# Side-chain replacements in a minibinder against a bacterial PhnB-like protein

The starting design is a helical minibinder of 65 residues, modelled against a bacterial PhnB-like domain-containing protein.

Target sequence: MAQMSTCLWFATEAQEAAEFYCSIFPDSRVRAVDPSPIDTPGPQAGDVLTVEFELDGRLFVALNGGASPEYTDAVSLEIRCDTQKELDHYWDRLLAGGGREVQCGWLIDRYGVRWQVTPHMLYDLARGDDPEAARRAFTAMMSMVKLDVATLEAAARGD

Starting binder sequence: SLREYAYSIAREIQKLIDAQKNPDLKTRFTIGLAFFKRLVELGPLSTEKKVNAIADAIFDEIAAN

Structure prediction before any mutation:
């Protein structure tokens, strides 16, 4: 069976970025740091070319591509959180060191990678039997930057 | 089909987003629409009433801004 990985492009920060993400996600680790076998527009021979790492059991590769990447909102990494504590952890840590808040639970980290930090309860409301509760929670979400579970729950109840 | 109905609504919302001049509001509405489409594809919006409820949250937000 083929194995899929997510490759993230960096100009020169591949190892720093891998270590940054591994400091945030549980069950994460750097697996390998591989040097470039040749001179490239990015790394010279012997410099770090790729870093393999795992986040939450998923395989990632950080690639030093030389030129700064152009990440877009068309691709993002979503973290679905059970608790506000989990949500706060990922939100605050991913924004550290030059990240930027967007809206509706979206952020852009210091490397330009797009993330969504979303409470599971929004999906639960959409699946539930109360469309008006879902409407109120979704409306509240539309006006937030960082998502707040208590506020979304109060909106769902009609408070 | 329900999916065709939901996507006809998504196209109407996209037209309103395209007409939006404020880039922050454009981003907000685009994210809301993307979430709506995600819910349609994942299956939790299993009736027109559920589809309309989420779509109406977006329409209401657009109308308020």
């Amino acid at each position: 069976m083929a194995q899929m990985s997510t490759c993230l492009w960096f100009a020169t920060e591949a190892q720093e970025a891998a270590e940054f993400y591994c400091s945030i996600f549980p069950d994460s680790r750097v697996r390998a740091v591989d040097p470039s076998p040749i001179d490239t527009p990015g790394p010279q021979a012997g410099d770090v070319l790729t870093v393999e790492f795992e986040l939450d059991g998923r395989l990632f590769v950080a690639l030093n591509g030389g030129a700064s990447p152009e990440y877009t909102d068309a691709v993002s990494l979503e973290i679905r959180c059970d608790t506000q504590k989990e949500l706060d952890h990922y939100w605050d840590r991913l924004l550290a060191g030059g990240g930027r808040e967007v809206q509706c639970g979206w952020l852009i980290d210091r490397y330009g990678v797009r993330w969504q930090v979303t409470p599971h309860m929004l999906y639960d409301l959409a699946r539930g039997d109360d469309p008006e509760a879902a409407r109120r929670a979704f409306t509240a979400m539309m006006s937030m930057v960082k998502l707040d579970v208590a506020t979304l729950e109060a909106a769902a109840r009609g408070d | 089909s329900l999916r065709e109905y939901a996507y006809s609504i998504a196209r109407e919302i996209q037209k309103l987003i395209d007409a939006q001049k404020n880039p922050d509001l454009k981003t907000r509405f685009t994210i809301g629409l993307a979430f709506f489409k995600r819910l349609v594809e994942l299956g939790p919006l299993s009736t027109e009433k559920k589809v309309n409820a989420i779509a109406d949250a977006i329409f209401d937000e657009i109308a308020a801004n």

The binder's second helix lays I31, F35 and L39 across a largely nonpolar surface that includes target W106, L122, Y123 and F138, with binder R28 and R38 making polar contacts on either side. A loop passes target A126 and R127, and the third helix follows the target helix running from P131 to M142.

All structures and outcomes are computed, not measured, with each effect inferred by comparing predicted interfaces. Every variant is made from, and judged against, the best design so far, called the reference.

## R38N and L39S

Together, R38N and L39S give a predicted loss. In the reference, binder R38 forms a salt bridge with target E78 and hydrogen bonds to Q116 and Y123, while binder L39 rests against Y123 and A126. The variant cannot be placed reliably. Shorter, neutral, polar side chains plausibly supply neither the reach nor the nonpolar surface needed here.

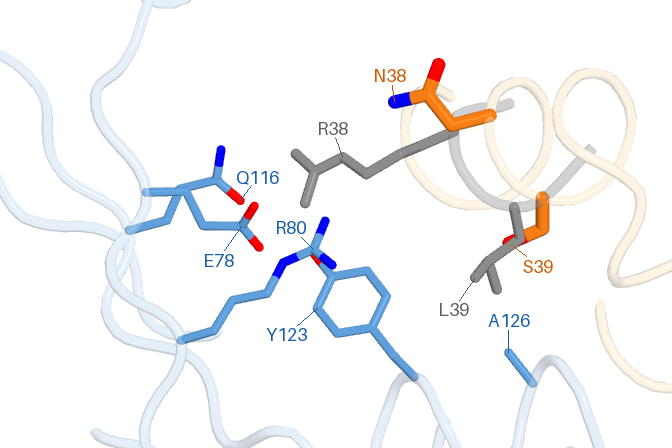
R38N and L39S near target E78, Q116, Y123 and A126, with old side chains gray, new ones orange and target residues blue. Here and below, any dashes link polar atoms that lie close in one sampled model; only those that persist from model to model count as bonds in the text.

## F35W and P44I

With F35W and P44I, predicted affinity rises sharply, and this variant becomes the reference. W35 occupies the same pocket as the phenylalanine, among target T118, L122, Y123, F138 and M141, and I44 keeps the proline's contacts with A126 and R127. Binder L39 now reaches target F138 and binder A57 reaches R135, while binder K49 and I58 lose touch with P131 and F138, respectively. The larger indole may fill the pocket better, or the loop may settle better without proline; the two contributions cannot be separated.

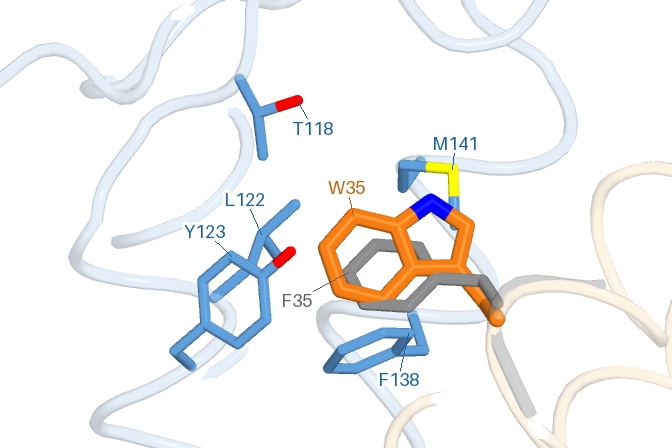
F35W among target T118, L122, Y123, F138 and M141.

## R28N

R28N is predicted to destabilize the complex substantially. The arginine hydrogen bonds to target Q103 and the backbone of M142, and also lies against M142. Asparagine keeps the backbone bond but merely touches Q103, and binder I58 loses its contact with M142. The shorter side chain seems unable to bond to both sides of the gap.

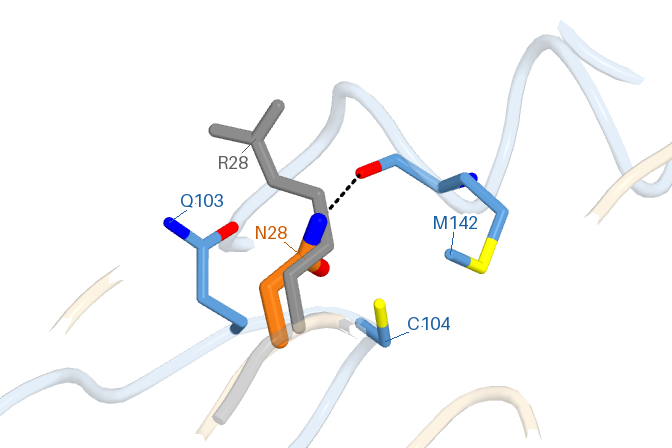
R28N with target Q103, C104 and M142.

## I58V

The I58V variant ranks far lower. Binder I58 leans on target M142 in the reference, whereas the valine variant has no dependable binding geometry. One peripheral contact hardly explains so large an effect from removing a single carbon, although the isoleucine may also support the binder's own core.

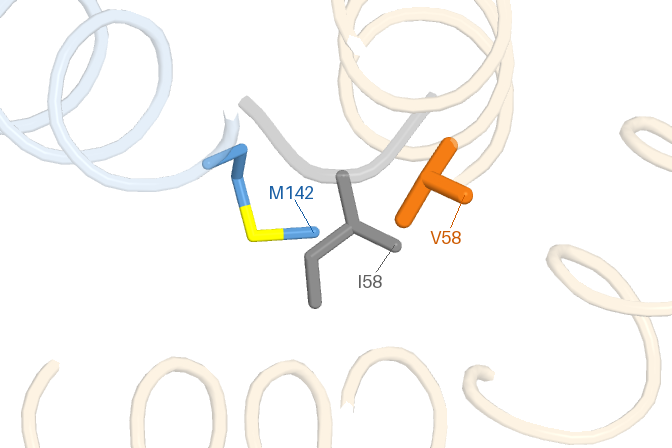
I58V beside target M142.

## K50Y and E61R

Combining K50Y with E61R brings a large predicted loss. Binder K50 donates hydrogen bonds to the backbone of target R127 and G128, and binder E61 touches M142. The variant's position is uncertain, so no new contacts can be assigned. Tyrosine may be a poor substitute for a flexible amine at the end of a target helix, but the charge reversal at 61 could also be responsible.

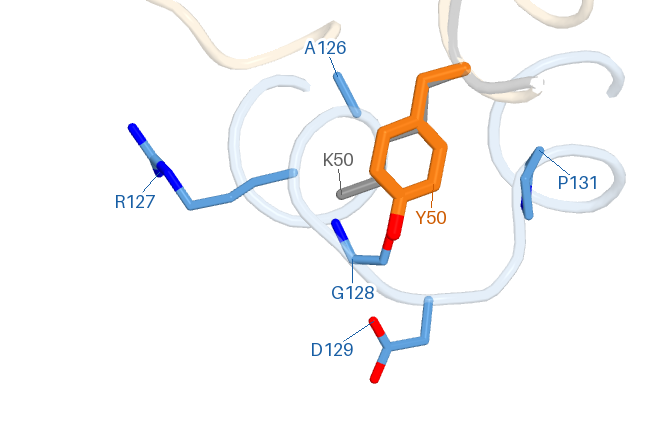
K50Y, laid onto the reference pose, near target R127, G128 and P131.

## R28F

Predicted affinity falls steeply with R28F, and the model finds no convincing arrangement of the complex. A phenyl ring cannot donate the hydrogen bonds that arginine makes to target Q103 and the M142 backbone, which suggests that bulk alone is insufficient here.

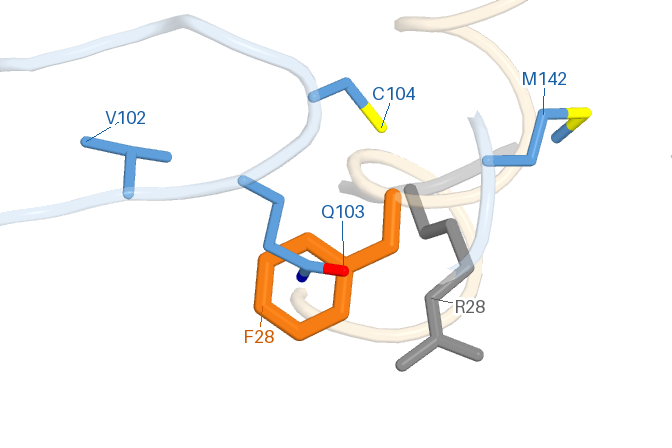
R28F, laid onto the reference pose, near target Q103, C104 and M142.

## R28Y

R28Y also ranks far below the reference and leaves the binder's placement unresolved. Tyrosine offers a hydroxyl, but on a rigid, uncharged ring. Taken with asparagine and phenylalanine, it suggests that spanning target Q103 and M142 calls for arginine's length and multiple donors.

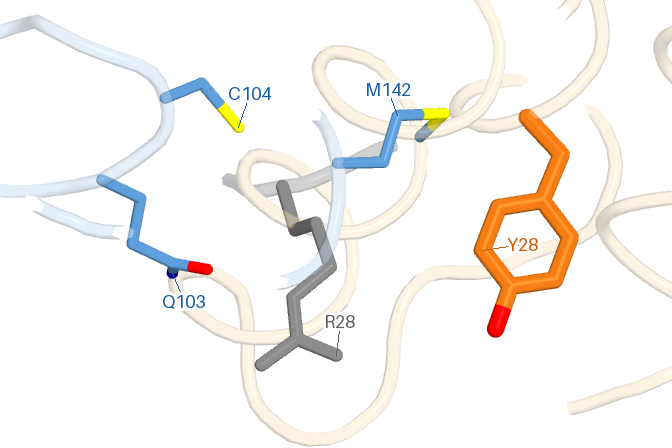
R28Y, laid onto the reference pose, near target Q103, C104 and M142.

## K50Q

K50Q produces a predicted loss. Glutamine preserves the hydrogen bonds to the backbone of target R127 and G128. Nearby, binder I44 and L45 pick up contacts with target Y123 and A126, respectively, while binder I54 loses A134. Charge may be the difference, since the exposed carbonyls at the end of a helix generally favor a cation over a neutral amide.

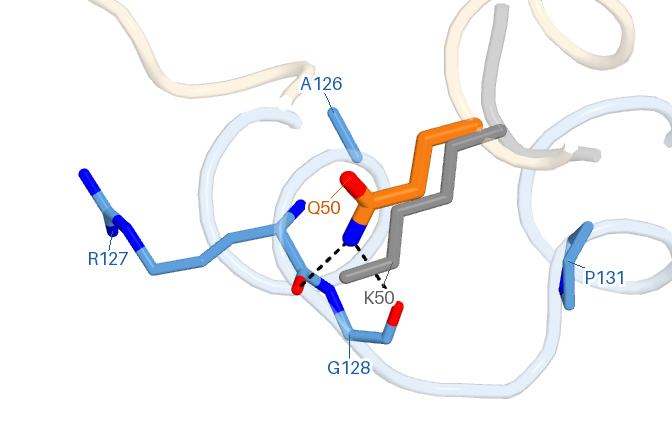
K50Q with target A126, R127, G128 and P131.

## F29A and I54Y

The pair F29A and I54Y is predicted to weaken the complex markedly. Binder F29 only grazes target M142, and alanine makes no lasting contact. Y54 adds target A126 to the isoleucine's partners, A134 and F138. However, binder D24 and R28 both lose their hydrogen bonds to target Q103, and binder A57 parts from R135. The tyrosine may push the binder out of position, or losing the phenylalanine may loosen its fold.

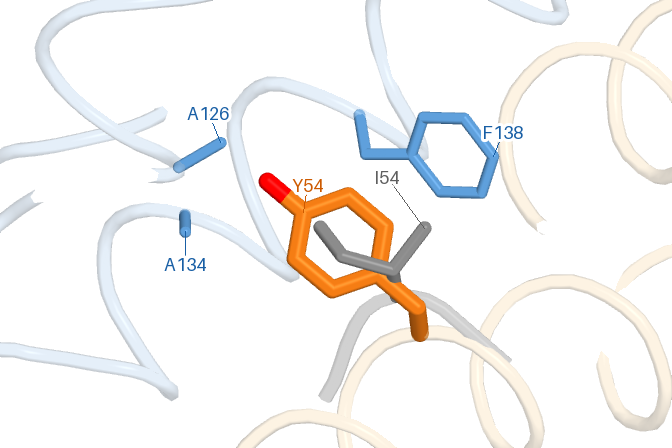
I54Y against target A126, A134 and F138.

## D24N

D24N ranks lower than the reference. Aspartate and asparagine make the same backbone hydrogen bond with target Q103, so the contacts do not explain the result. The negative charge might help stabilize the start of the binder's second helix.

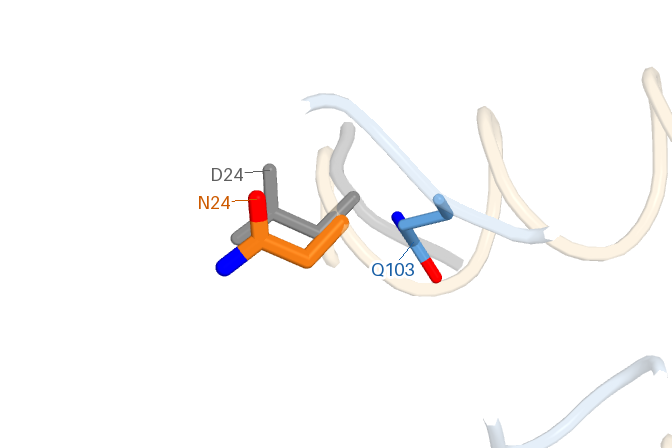
D24N beside target Q103.

## I31Y and K50L

Predicted affinity falls when I31Y is combined with K50L. Y31 retains the isoleucine's contacts with target Q103, C104 and W106, reaches V102 and hydrogen bonds to D73. L50 trades the lysine's backbone bonds for nonpolar contact with target A126 and P131. Binder W35 gains a bond to the target C104 backbone, and binder I44 and L45 gain contacts too. Yet binder D24 and R28 lose their bonds to Q103, and R28 its bond to M142. The added contacts apparently do not compensate for the polar anchors given up.

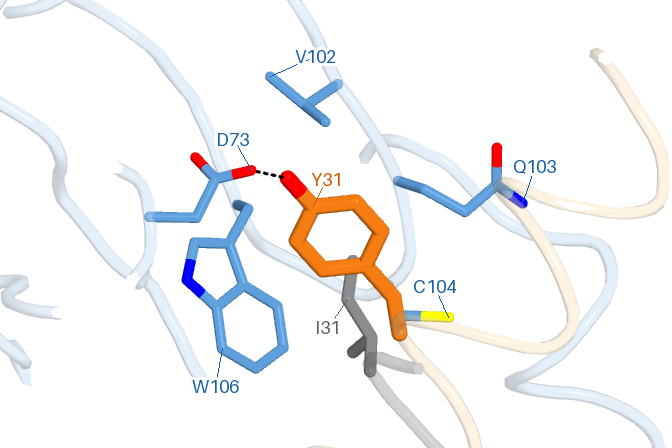
I31Y with target D73, V102, Q103, C104 and W106.

## L39F and A57I

L39F with A57I gives a large predicted loss. Binder L39 fits against target Y123, A126 and F138, and binder A57 against R135, F138 and T139. No trustworthy complex emerges for the variant. Both replacements add volume around F138, so crowding by either is a reasonable explanation.

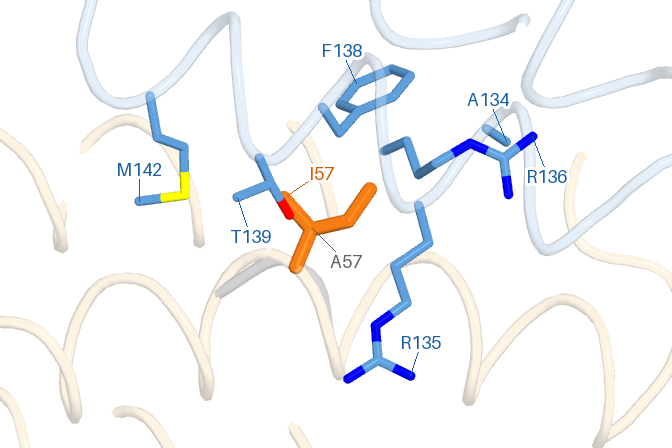
A57I, laid onto the reference pose, near target R135, F138, T139 and M142.

## K50E and A53L

The variant carrying K50E and A53L ranks much lower, and its docking is ambiguous. Glutamate cannot donate the lysine's hydrogen bonds to the backbone of target R127 and G128, and would probably be repelled by those carbonyls. Leucine may also be too large where binder A53 meets target P131.

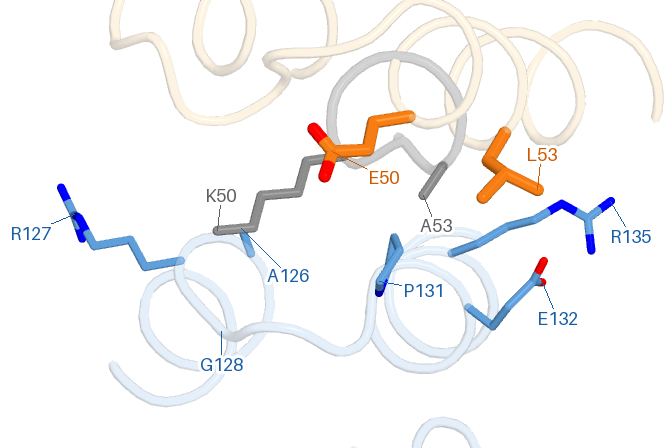
K50E and A53L near target R127, G128, P131 and R135.

## G32A and W35Q

G32A and W35Q together are predicted to destabilize the complex severely. A32 makes firmer contact with target M142 than glycine does, but Q35 keeps only F138 from the tryptophan's pocket. Binder R38 comes close to the like-charged target R80, and binder D56 loses its salt bridge to R135, although binder I44 gains contact with Y123. The vacated hydrophobic pocket is the likeliest cause, though W35Q is not tested alone.

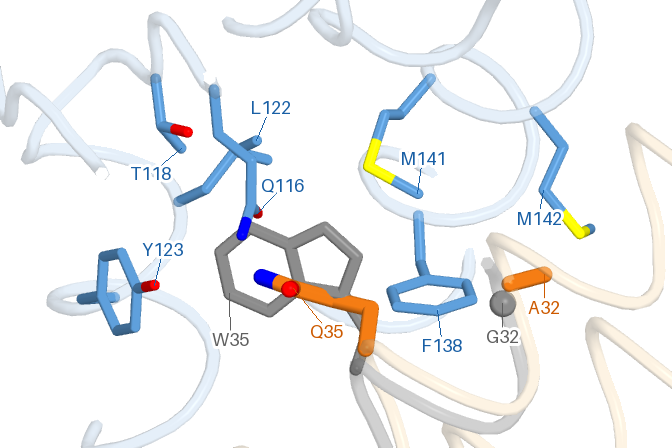
G32A and W35Q with target T118, L122, Y123, F138, M141 and M142.

## E61S

E61S yields a predicted gain and becomes the reference, retaining W35 and I44. Serine touches target M142 as glutamate does, while binder I54 and I58 lose their contacts with A134 and M142, respectively. These changes do not account for the gain. A small neutral residue may be easier to accommodate beside methionine than a long charged one, which would also fit the earlier variant containing R61.

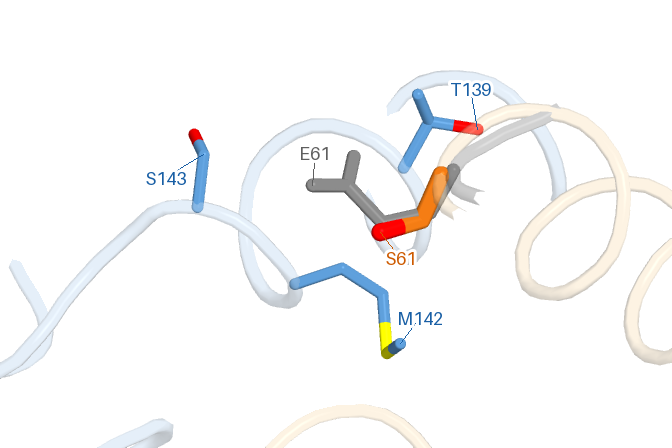
E61S near target T139, M142 and S143.

## A53D and D56F

With A53D and D56F, predicted affinity drops sharply and no well-defined binding mode remains. In the reference, binder A53 touches target P131 and binder D56 forms a salt bridge with R135. The variant removes that charge pair and puts a carboxylate at a nonpolar contact, either of which could be costly.

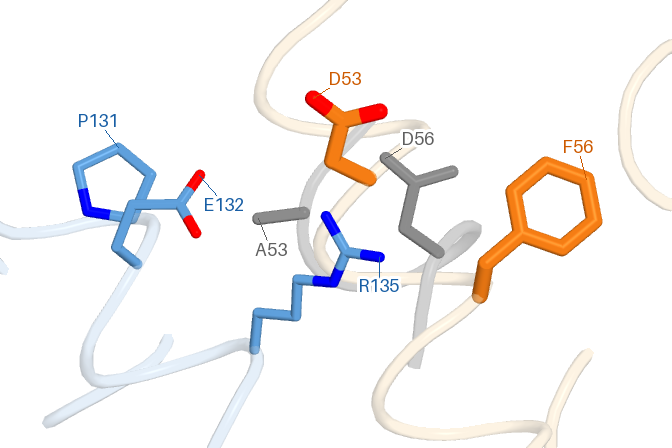
A53D and D56F, laid onto the reference pose, near target P131, E132 and R135.

## R38M

R38M causes a large predicted loss. Methionine still lies against target Y123, but the salt bridge to E78 and the hydrogen bonds to Q116 and Y123 disappear. As the only replacement in this variant, it points to the guanidinium group as the valuable part of the arginine.

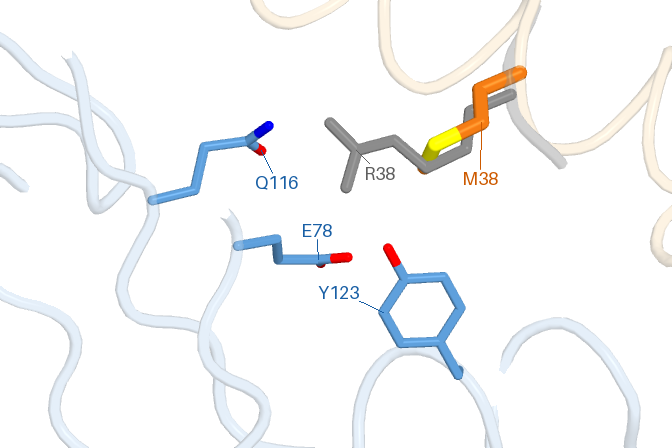
R38M with target E78, Q116 and Y123.

## I31L

The I31L variant ranks far lower. Leucine touches the same target residues, Q103, C104 and W106, and binder I54 and I58 even regain their contacts with A134 and M142. The contacts leave the loss unexplained. Isoleucine's branching close to the backbone, which both leucine and tyrosine lack, may fit this surface more closely.

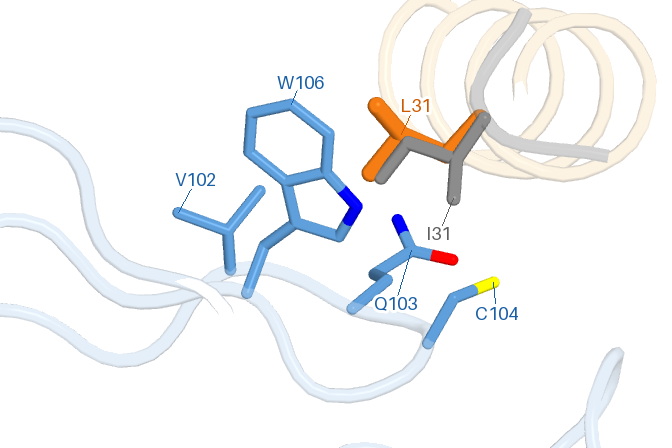
I31L against target V102, Q103, C104 and W106.

## The final design and what the target favors

The best design carries F35W, P44I and E61S. It ranks far above the starting design, and its interface is predicted with confidence.

Final binder sequence: SLREYAYSIAREIQKLIDAQKNPDLKTRFTIGLAWFKRLVELGILSTEKKVNAIADAIFDSIAAN

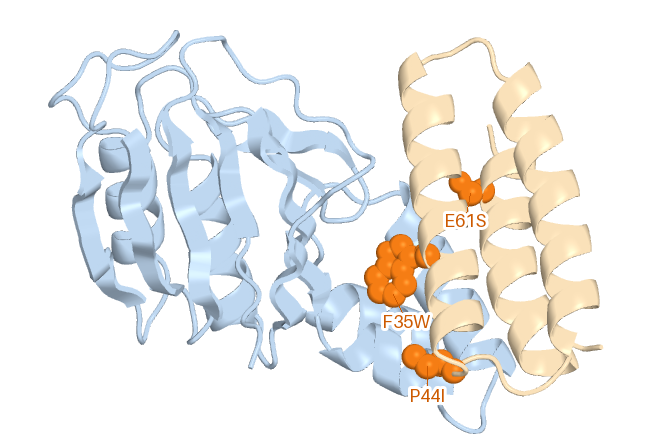
The final complex, with the target pale blue, the binder pale orange and side chains that differ from the start as orange spheres.

The predictions favor a nonpolar center held between polar anchors. Binder position 35 suits a large aromatic in the pocket formed by target T118, L122, Y123, F138 and M141, with tryptophan performing best in the company of I44. Isoleucine is preferred at 31, against target Q103, C104 and W106, and at 58.

Around this center, the predictions favor arginine at binder position 28 to link target Q103 with the M142 backbone, arginine at 38 for E78, Q116 and Y123, and lysine at 50 for the R127 and G128 backbone. Aspartate is preferred at 24, and serine at 61 beside target M142. On weaker evidence from paired replacements, they support keeping binder L39 and I54, alanines at 53 and 57, and D56, which joins binder D60 in pairing with target R135.

The changes to avoid are neutralizing the charged anchors, making the central pocket residue polar, and adding bulk where the binder already fits closely. Even conservative replacements can lower predicted affinity, and additional contacts do not by themselves make a design rank higher.